The target was a bacterial DUF3024 domain-containing protein, and the binder was a small protein of 66 residues.

Target: MALEIFSMVDIIETMENYIEKNRPEPEIRPLLDIGYEISGQSVILHEIRPRWNNPSEIHHSAYAKTTFVKNKNCWKVFWMRASGKWESYEPKPEVKSLKAFLALVDEDKHHCFNG

Starting design: EKYFDENGKELNPKEAEIMFTKIRMTMKGLKMEKAGDLDMEKPEDQNIIRAYLADWKKKREAILAQ

In silico complex, binder last:
């Protein structure tokens, strides 16, 4: 589904800026990096690292997701359980903007955002 | 003429120039040529927007430097 062009630009600009601000220095990125994926109405954050037992394999581990709900004009917030299933983030299950989602992810890093 | 952001903050002339320049560049470069055809599921379409954003970033810096 195509999004409005201004929304598409805003989403990609926001995520590109976030990754650039938060990713490790270039020397570390082959060992640990972060990225994002846009899928439908969702933006998903991934950790990127080689597998310990086979360094030639690169693994993407999703850890946070937000989904835009057009009829509510809000972004639902999810986190990745150990089971591999997305669960609503109960401390704050909805935010008003993509930037608010990213702030929530950064805030939670120090307090118990499930890793 | 006076312009305000979504929080009610009045924009100074440079901030207003940045805002309207971005709107104009987005309309000309993406919406008129691409908006109905872009698919955010396609990496190549995302890369079109990333290339645009690189051009916009250069323009924004030029405005800030004047």

The starting design laid two helices, and the loop between them, against a helix near the target's start and two neighboring strands. On the binder's first helix, K22 formed a salt bridge with the target's E13, while I23, T26, M27, L30 and K31 covered the target's I5 and F6. In the loop, L38 and M40 reached the target's M8, M40 also met I12 and I38, and E41 hydrogen-bonded to the backbone of G40. On the second helix, Q46, I49 and L53 gathered around the target's I12, and R50 paired with E16 and hydrogen-bonded to Y36. The structures and the verdicts on binding here are all computed, and no experiment stands behind them.

Each round placed two mutations in the baseline, the best design so far.

## Round 1: K22R and T26V

K22R and T26V together were expected to weaken binding greatly, and the baseline stayed as it was. R22 kept the salt bridge to the target's E13. T26 had packed against the target's I5 and F6, whereas V26 met V9 instead. The binder's Q46 also gained a hydrogen bond to the backbone of the target's I38. The lost packing at I5 and F6 may have mattered most, but the pair cannot be separated.

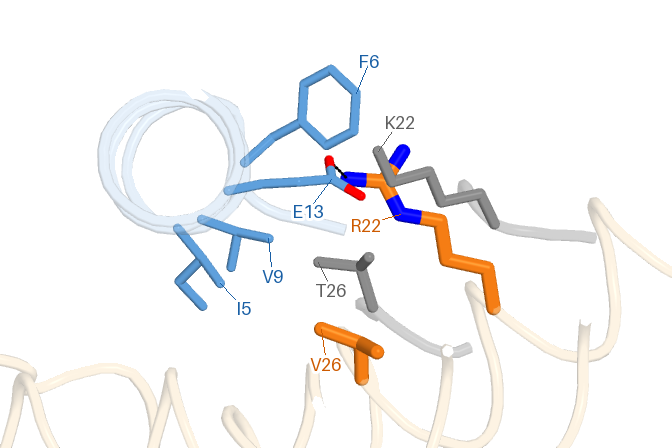
Close-up of T26V and K22R, with the old side chains gray, the new ones orange, and the target's I5, F6, V9 and E13 blue. Throughout, dashed lines are the polar contacts of just the one model drawn; the text follows the consensus of the predictions, so the two can differ.

## Round 2: T26V and E41N

Placed in the baseline, T26V and E41N were predicted to shift binding unfavorably, by a plain margin, and neither was kept. In the loop, N41 preserved the hydrogen bond to the backbone of the target's G40, despite losing the negative charge. On the first helix, V26 held no lasting contact with the target, where T26 had covered I5 and F6. That loss is the likelier cause.

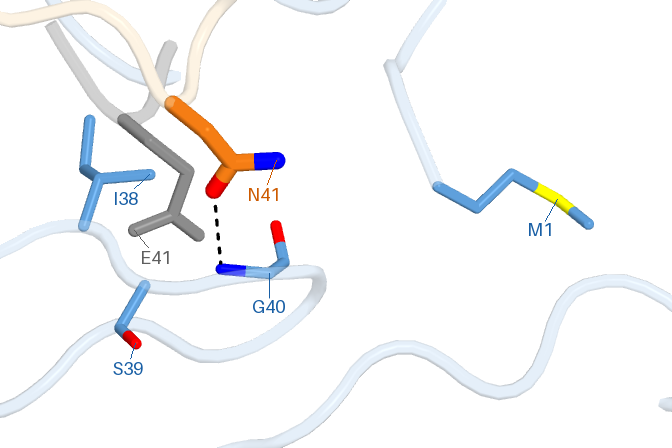
Close-up of E41N near the target's M1, I38, S39 and G40.

## Round 3: K31R and L53Y

Judged against the baseline, K31R with L53Y conferred much diminished predicted binding, and both were dropped. K31 had lain against the target's I5, and L53, on the second helix, against I12 and E13. The model found no trustworthy placement for the variant, so its new contacts cannot be read. Tyrosine is bulkier than leucine and may have been hard to fit at position 53.

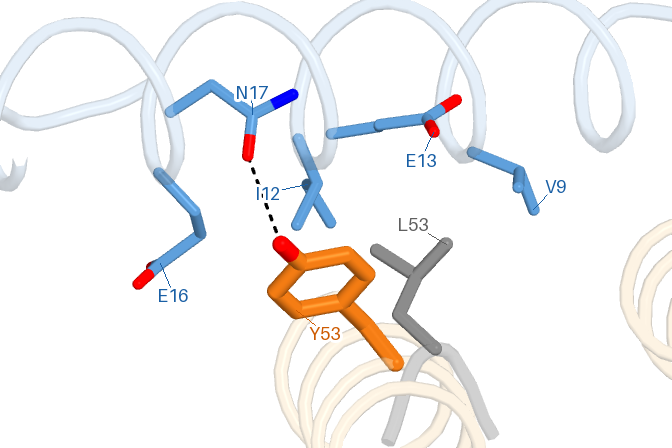
Close-up of L53Y near the target's V9, I12, E13, E16 and N17.

## Round 4: N7D and A16T

The predicted affinity conferred by N7D and A16T exceeded that of the baseline by a clear margin, and both were carried forward. D7 brought a negative charge to a loop, and T16 a hydroxyl group to the first helix. Neither position had a lasting contact with the target before or after, and the binder's L38 lost its packing on the target's M8. The contacts therefore do not explain the gain.

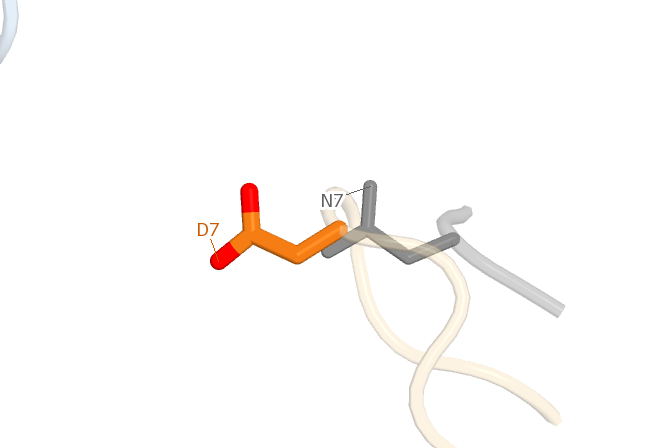
Close-up of N7D, with no target residue close enough to be drawn.

## Round 5: A35M and E41L

In the computation, A35M and E41L appeared to compromise binding severely, and the baseline, now carrying D7 and T16, was unchanged. A35 had no steady contact with the target. E41 touched the target's S39 and hydrogen-bonded to the backbone of G40. The variant's pose was too uncertain to interpret, but leucine's side chain cannot form that hydrogen bond, which may have contributed.

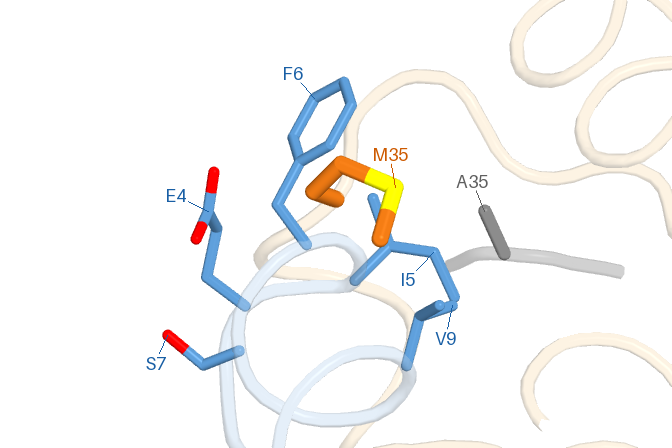
Close-up of A35M, laid onto the earlier design's pose, near the target's E4, I5, F6, S7 and V9.

## Round 6: I49W and Y52W

I49W and Y52W were expected to weaken binding greatly, and neither was adopted. Both positions lie on the second helix: I49 sat among the target's M8, V9 and I12, and Y52 rested on V9. No reliable pose emerged with the two tryptophans. Their greater bulk may have been too much for this closely packed, greasy patch.

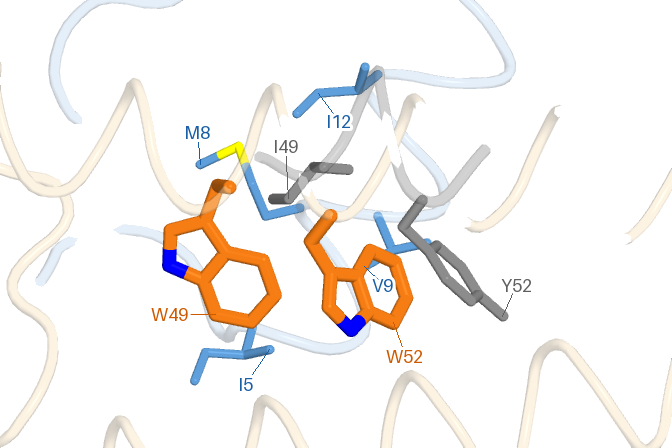
Close-up of I49W and Y52W near the target's I5, M8, V9 and I12.

## Round 7: I23K and W56F

Placed in the baseline, I23K and W56F were predicted to shift binding unfavorably, and by a large margin, so the baseline stood. I23 had packed on the target's F6, while K23 only grazed it. W56 and its replacement F56 alike made slight contact with the target's E13. The binder's K31 gained packing on I5. A charged lysine is probably a poor substitute for isoleucine against a phenylalanine.

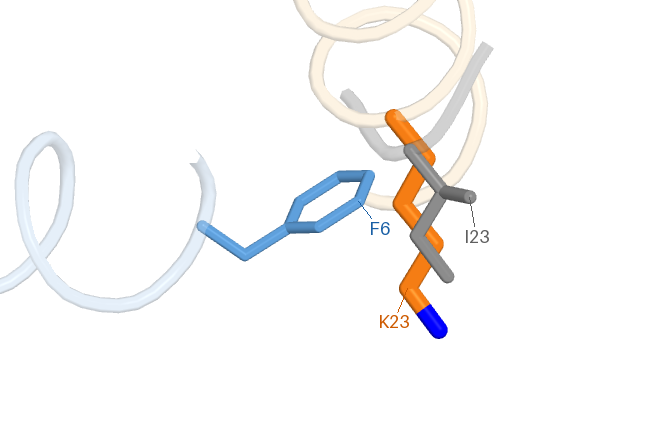
Close-up of I23K near the target's F6.

## Round 8: E6L and K22L

Judged against the baseline, E6L with K22L conferred far poorer predicted binding, and both were set aside. Each position had held a salt bridge, E6 with the target's K99 and K22 with its E13. The variant could not be placed with confidence. Leucine carries no charge, so it could replace neither salt bridge, a plausible reason for the drop.

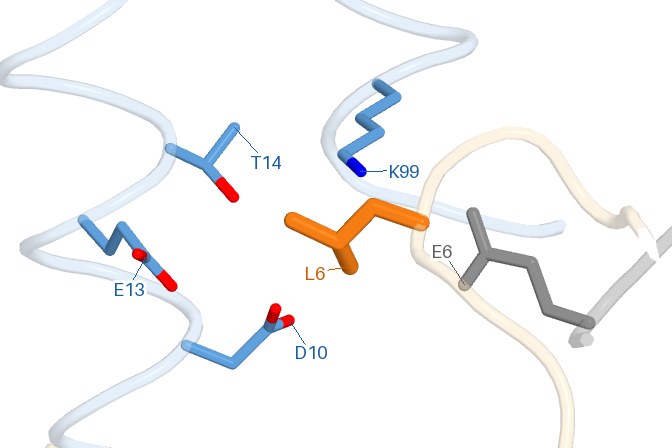
Close-up of E6L, laid onto the earlier design's pose, near the target's D10, E13, T14 and K99.

## Round 9: K22Y and E41H

The predicted affinity conferred by K22Y and E41H trailed that of the baseline by a wide margin, and neither went forward. K22 had paired with the target's E13, and E41 had met S39 and the backbone of G40. With no dependable pose, the fate of those contacts is unknown. Tyrosine lacks lysine's positive charge, which probably left E13 without its partner.

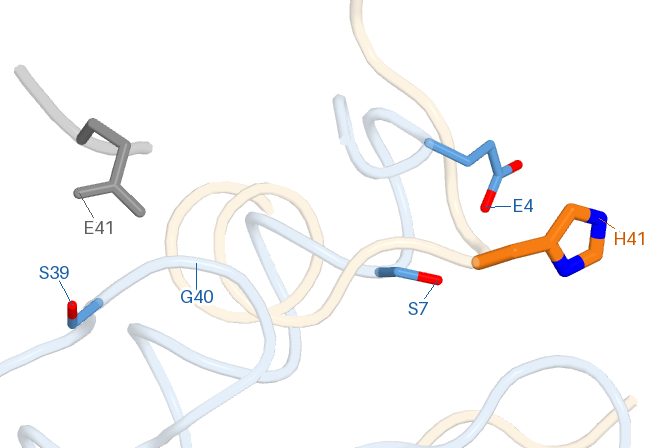
Close-up of E41H, laid onto the earlier design's pose, near the target's E4, S7, S39 and G40.

## Round 10: M40L and R50M

In the computation, M40L and R50M appeared to compromise binding badly, and the baseline was retained. M40 had filled the space beside the target's M8, I12 and I38. R50 had packed on E16, formed a salt bridge with it, and hydrogen-bonded to Y36. The variant's placement was unreliable. Methionine is uncharged and cannot form the salt bridge, which may account for part of the loss.

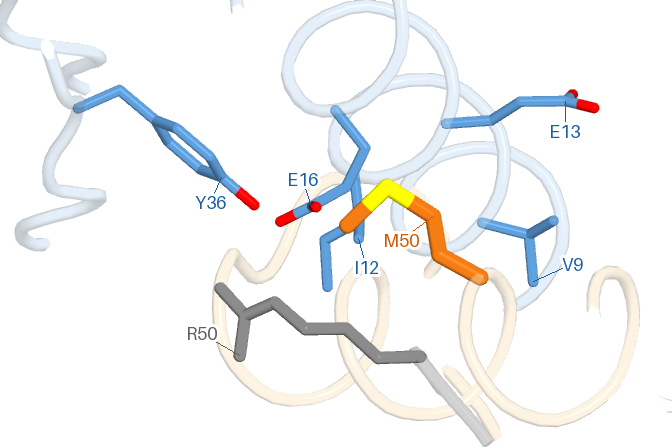
Close-up of R50M, laid onto the earlier design's pose, near the target's V9, I12, E13, E16 and Y36.

## Round 11: L30M and L53F

L30M and L53F were expected to weaken binding greatly, and both were discarded. L30 had packed on the target's I5, and L53 on I12 and E13. All the side chains involved are nonpolar, so greasiness alone did not preserve the predicted fit. Phenylalanine's larger ring may have crowded position 53, though no confident model was available to show it.

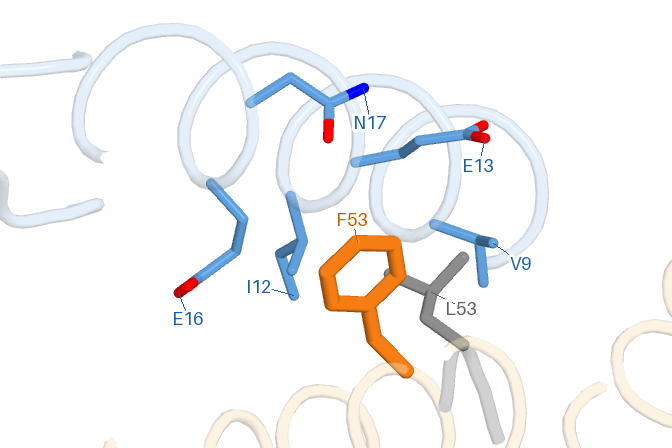
Close-up of L53F near the target's V9, I12, E13, E16 and N17.

## Round 12: I23L and L30H

Placed in the baseline, I23L and L30H were predicted to shift binding unfavorably, again by a large margin, and the baseline did not change. I23 had covered the target's F6, and L30 its I5. The new pose could not be trusted. Histidine is more polar than leucine and so probably suits the greasy I5 less well; I23L, a change of shape alone, cannot be judged separately.

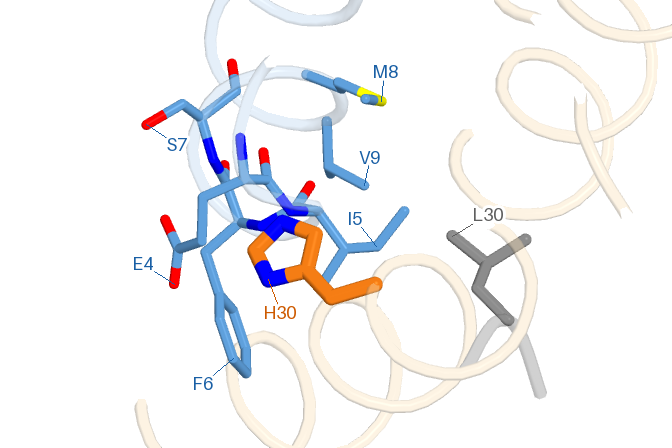
Close-up of L30H, laid onto the earlier design's pose, near the target's E4, I5, F6, S7, M8 and V9.

## Round 13: L38F and W56H

Judged against the baseline, L38F with W56H conferred greatly diminished predicted binding, and neither was kept. In this baseline the loop residue L38 packed on the target's I5, and W56 made only light contact with E13. The model did not settle on a credible arrangement. The bulkier phenylalanine may have disturbed the loop's fit, but the effect of W56H remains mixed in.

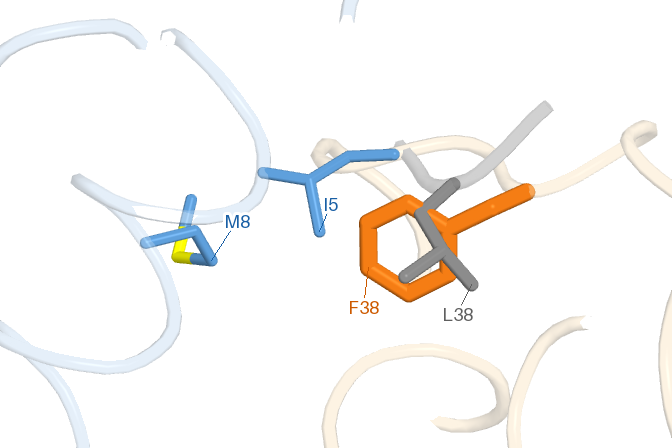
Close-up of L38F near the target's I5 and M8.

## Round 14: M27N and R50K

The predicted affinity conferred by M27N and R50K trailed that of the baseline by a wide margin, and both were rejected. M27 had packed on the target's F6, and R50 had engaged E16 and Y36. No firm pose was obtained. Lysine keeps the positive charge, but asparagine is polar where a greasy side chain had met a phenylalanine, so M27N may have done much of the harm.

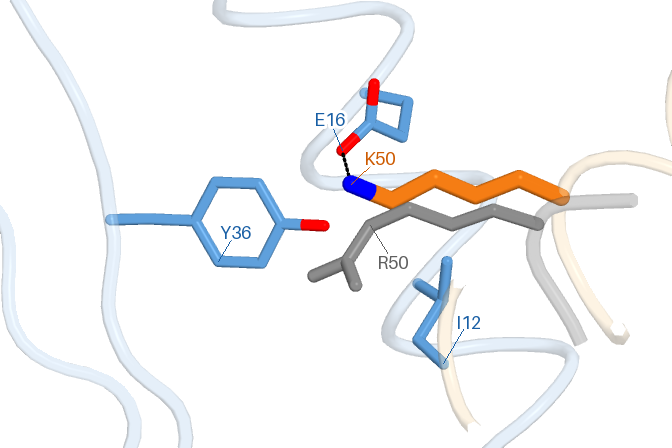
Close-up of R50K near the target's I12, E16 and Y36.

## Round 15: A35V and L53F

In the computation, A35V and L53F appeared to compromise binding severely, and the baseline held. A35 had no steady contact with the target, while L53 had packed on I12 and E13. The predicted complex was again too uncertain to read. The added size of phenylalanine at 53 is a reasonable suspect, since that position faced the target and A35 did not.

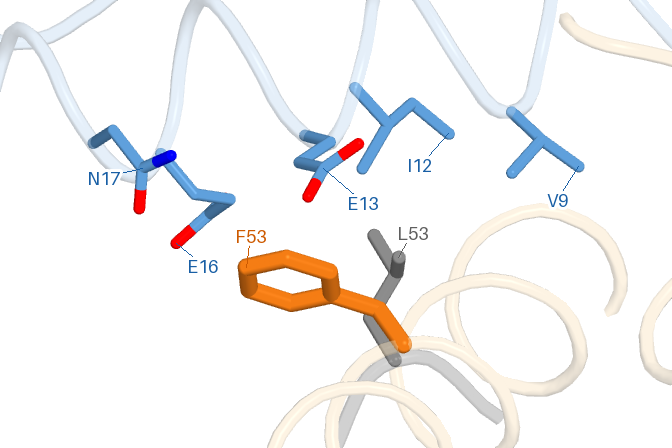
Close-up of L53F near the target's V9, I12, E13, E16 and N17.

## Round 16: M40L and I49H

M40L and I49H were expected to weaken binding greatly, and neither entered the baseline. M40 had packed on the target's M8, I12 and I38, and I49 on M8, V9 and I12, so both mutations fell on the same greasy patch. The variant had no dependable pose. Histidine's polarity probably suited those surroundings poorly.

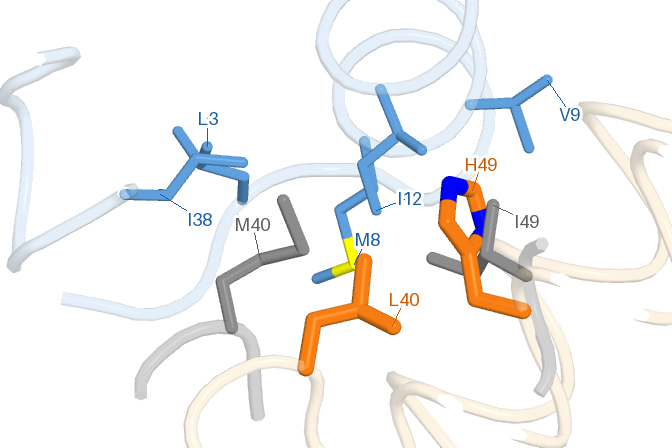
Close-up of M40L and I49H, laid onto the earlier design's pose, near the target's L3, M8, V9, I12 and I38.

## Round 17: E6L and T26V

Placed in the baseline, E6L and T26V were predicted to shift binding unfavorably, by a large margin, and both were left out. The binder settled differently. L6 lost the salt bridge to the target's K99, and V26 exchanged I5 and F6 for V9. K22 gained a salt bridge with D10, but M40 lost I12, R50 its packing on E16, and Y52 its contact with V9. The losses plausibly outweighed the gain.

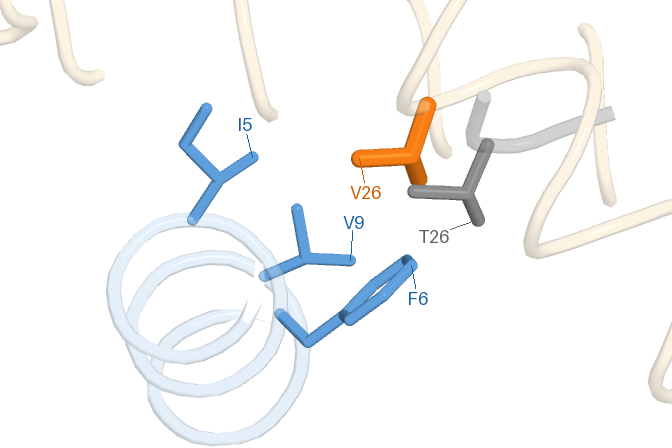
Close-up of T26V near the target's I5, F6 and V9.

## Round 18: K28E and G29L

Judged against the baseline, K28E with G29L conferred clearly improved predicted binding, and both were carried forward. Position 28 made no lasting contact with the target before or after. Position 29 had made none as glycine, but L29 packed on I5. The pose also shifted: K22 added a salt bridge with D10, and M40 gained E4 and I5 while losing I12 and I38. I23 lost F6. The new greasy contact from L29 probably helped, though K28E was never tested apart from it.

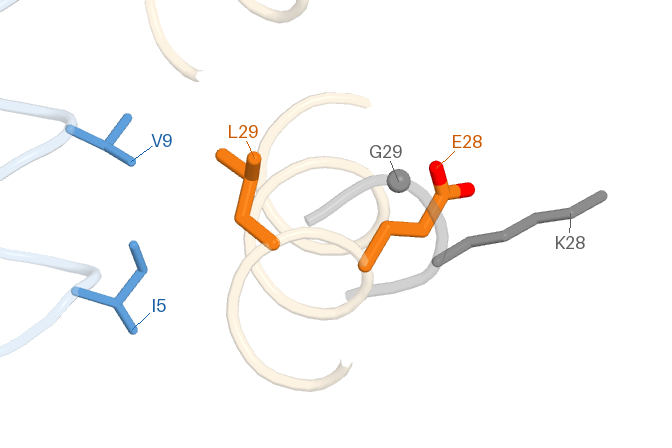
Close-up of G29L and K28E, with the old binder laid onto the new pose, near the target's I5 and V9.

## Round 19: K22R and K34Q

The predicted affinity conferred by K22R and K34Q trailed that of the baseline by a plain margin, and neither was adopted. R22 kept the salt bridges to the target's D10 and E13, and position 34 had no steady contact with the target in either form. The listed contacts do not explain the decline.

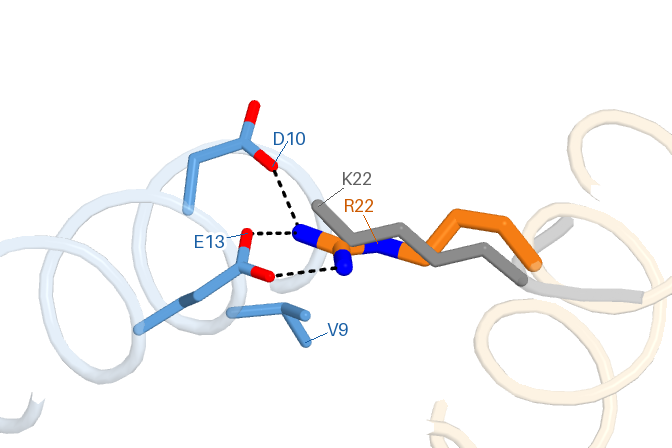
Close-up of K22R near the target's V9, D10 and E13.

## The final design

The best design overall was the one from Round 18, carrying N7D, A16T, K28E and G29L. It was predicted to bind far better than the starting design.

Final design: EKYFDEDGKELNPKETEIMFTKIRMTMELLKMEKAGDLDMEKPEDQNIIRAYLADWKKKREAILAQ

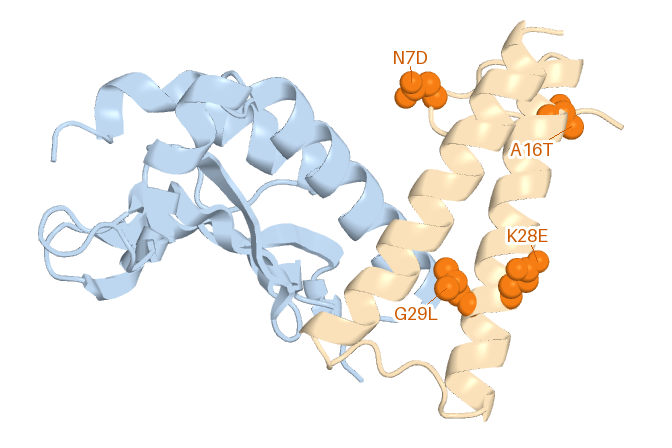
The whole final complex, with the target pale blue, the binder pale orange, and the side chains that differ from the start shown as orange spheres.

## What this target wants from a binder

The predictions favor a greasy surface flanked by positive charge. On the binder's first helix, T26, M27, L29 and L30 cover the target's I5 and F6. T26V fell short in all three of its pairings, each time losing the contact with I5 and F6. Leucine is favored at 30, where methionine and histidine each belonged to a losing pair, and leucine at 29 arrived with a gain.

In the loop and second helix, M40, I49 and L53 form the rest of the greasy surface. The predictions favor keeping all three: leucine at 40, tryptophan or histidine at 49, and tyrosine or phenylalanine at 53 all came in losing pairs. Added bulk at 53 looks especially doubtful.

The target's acidic D10, E13 and E16 call for positive partners. Lysine is favored at 22, where uncharged replacements fared badly and even arginine, which kept the salt bridges, did not help. Arginine is favored at 50, since neither methionine nor lysine replaced it successfully.

What to avoid, then, is polar or oversized side chains in the greasy patch and the loss of positive charge opposite the acidic residues. Because mutations always came in pairs, these remain leanings, not proofs. The gain from N7D and A16T, away from the interface, is a reminder that contacts do not account for everything.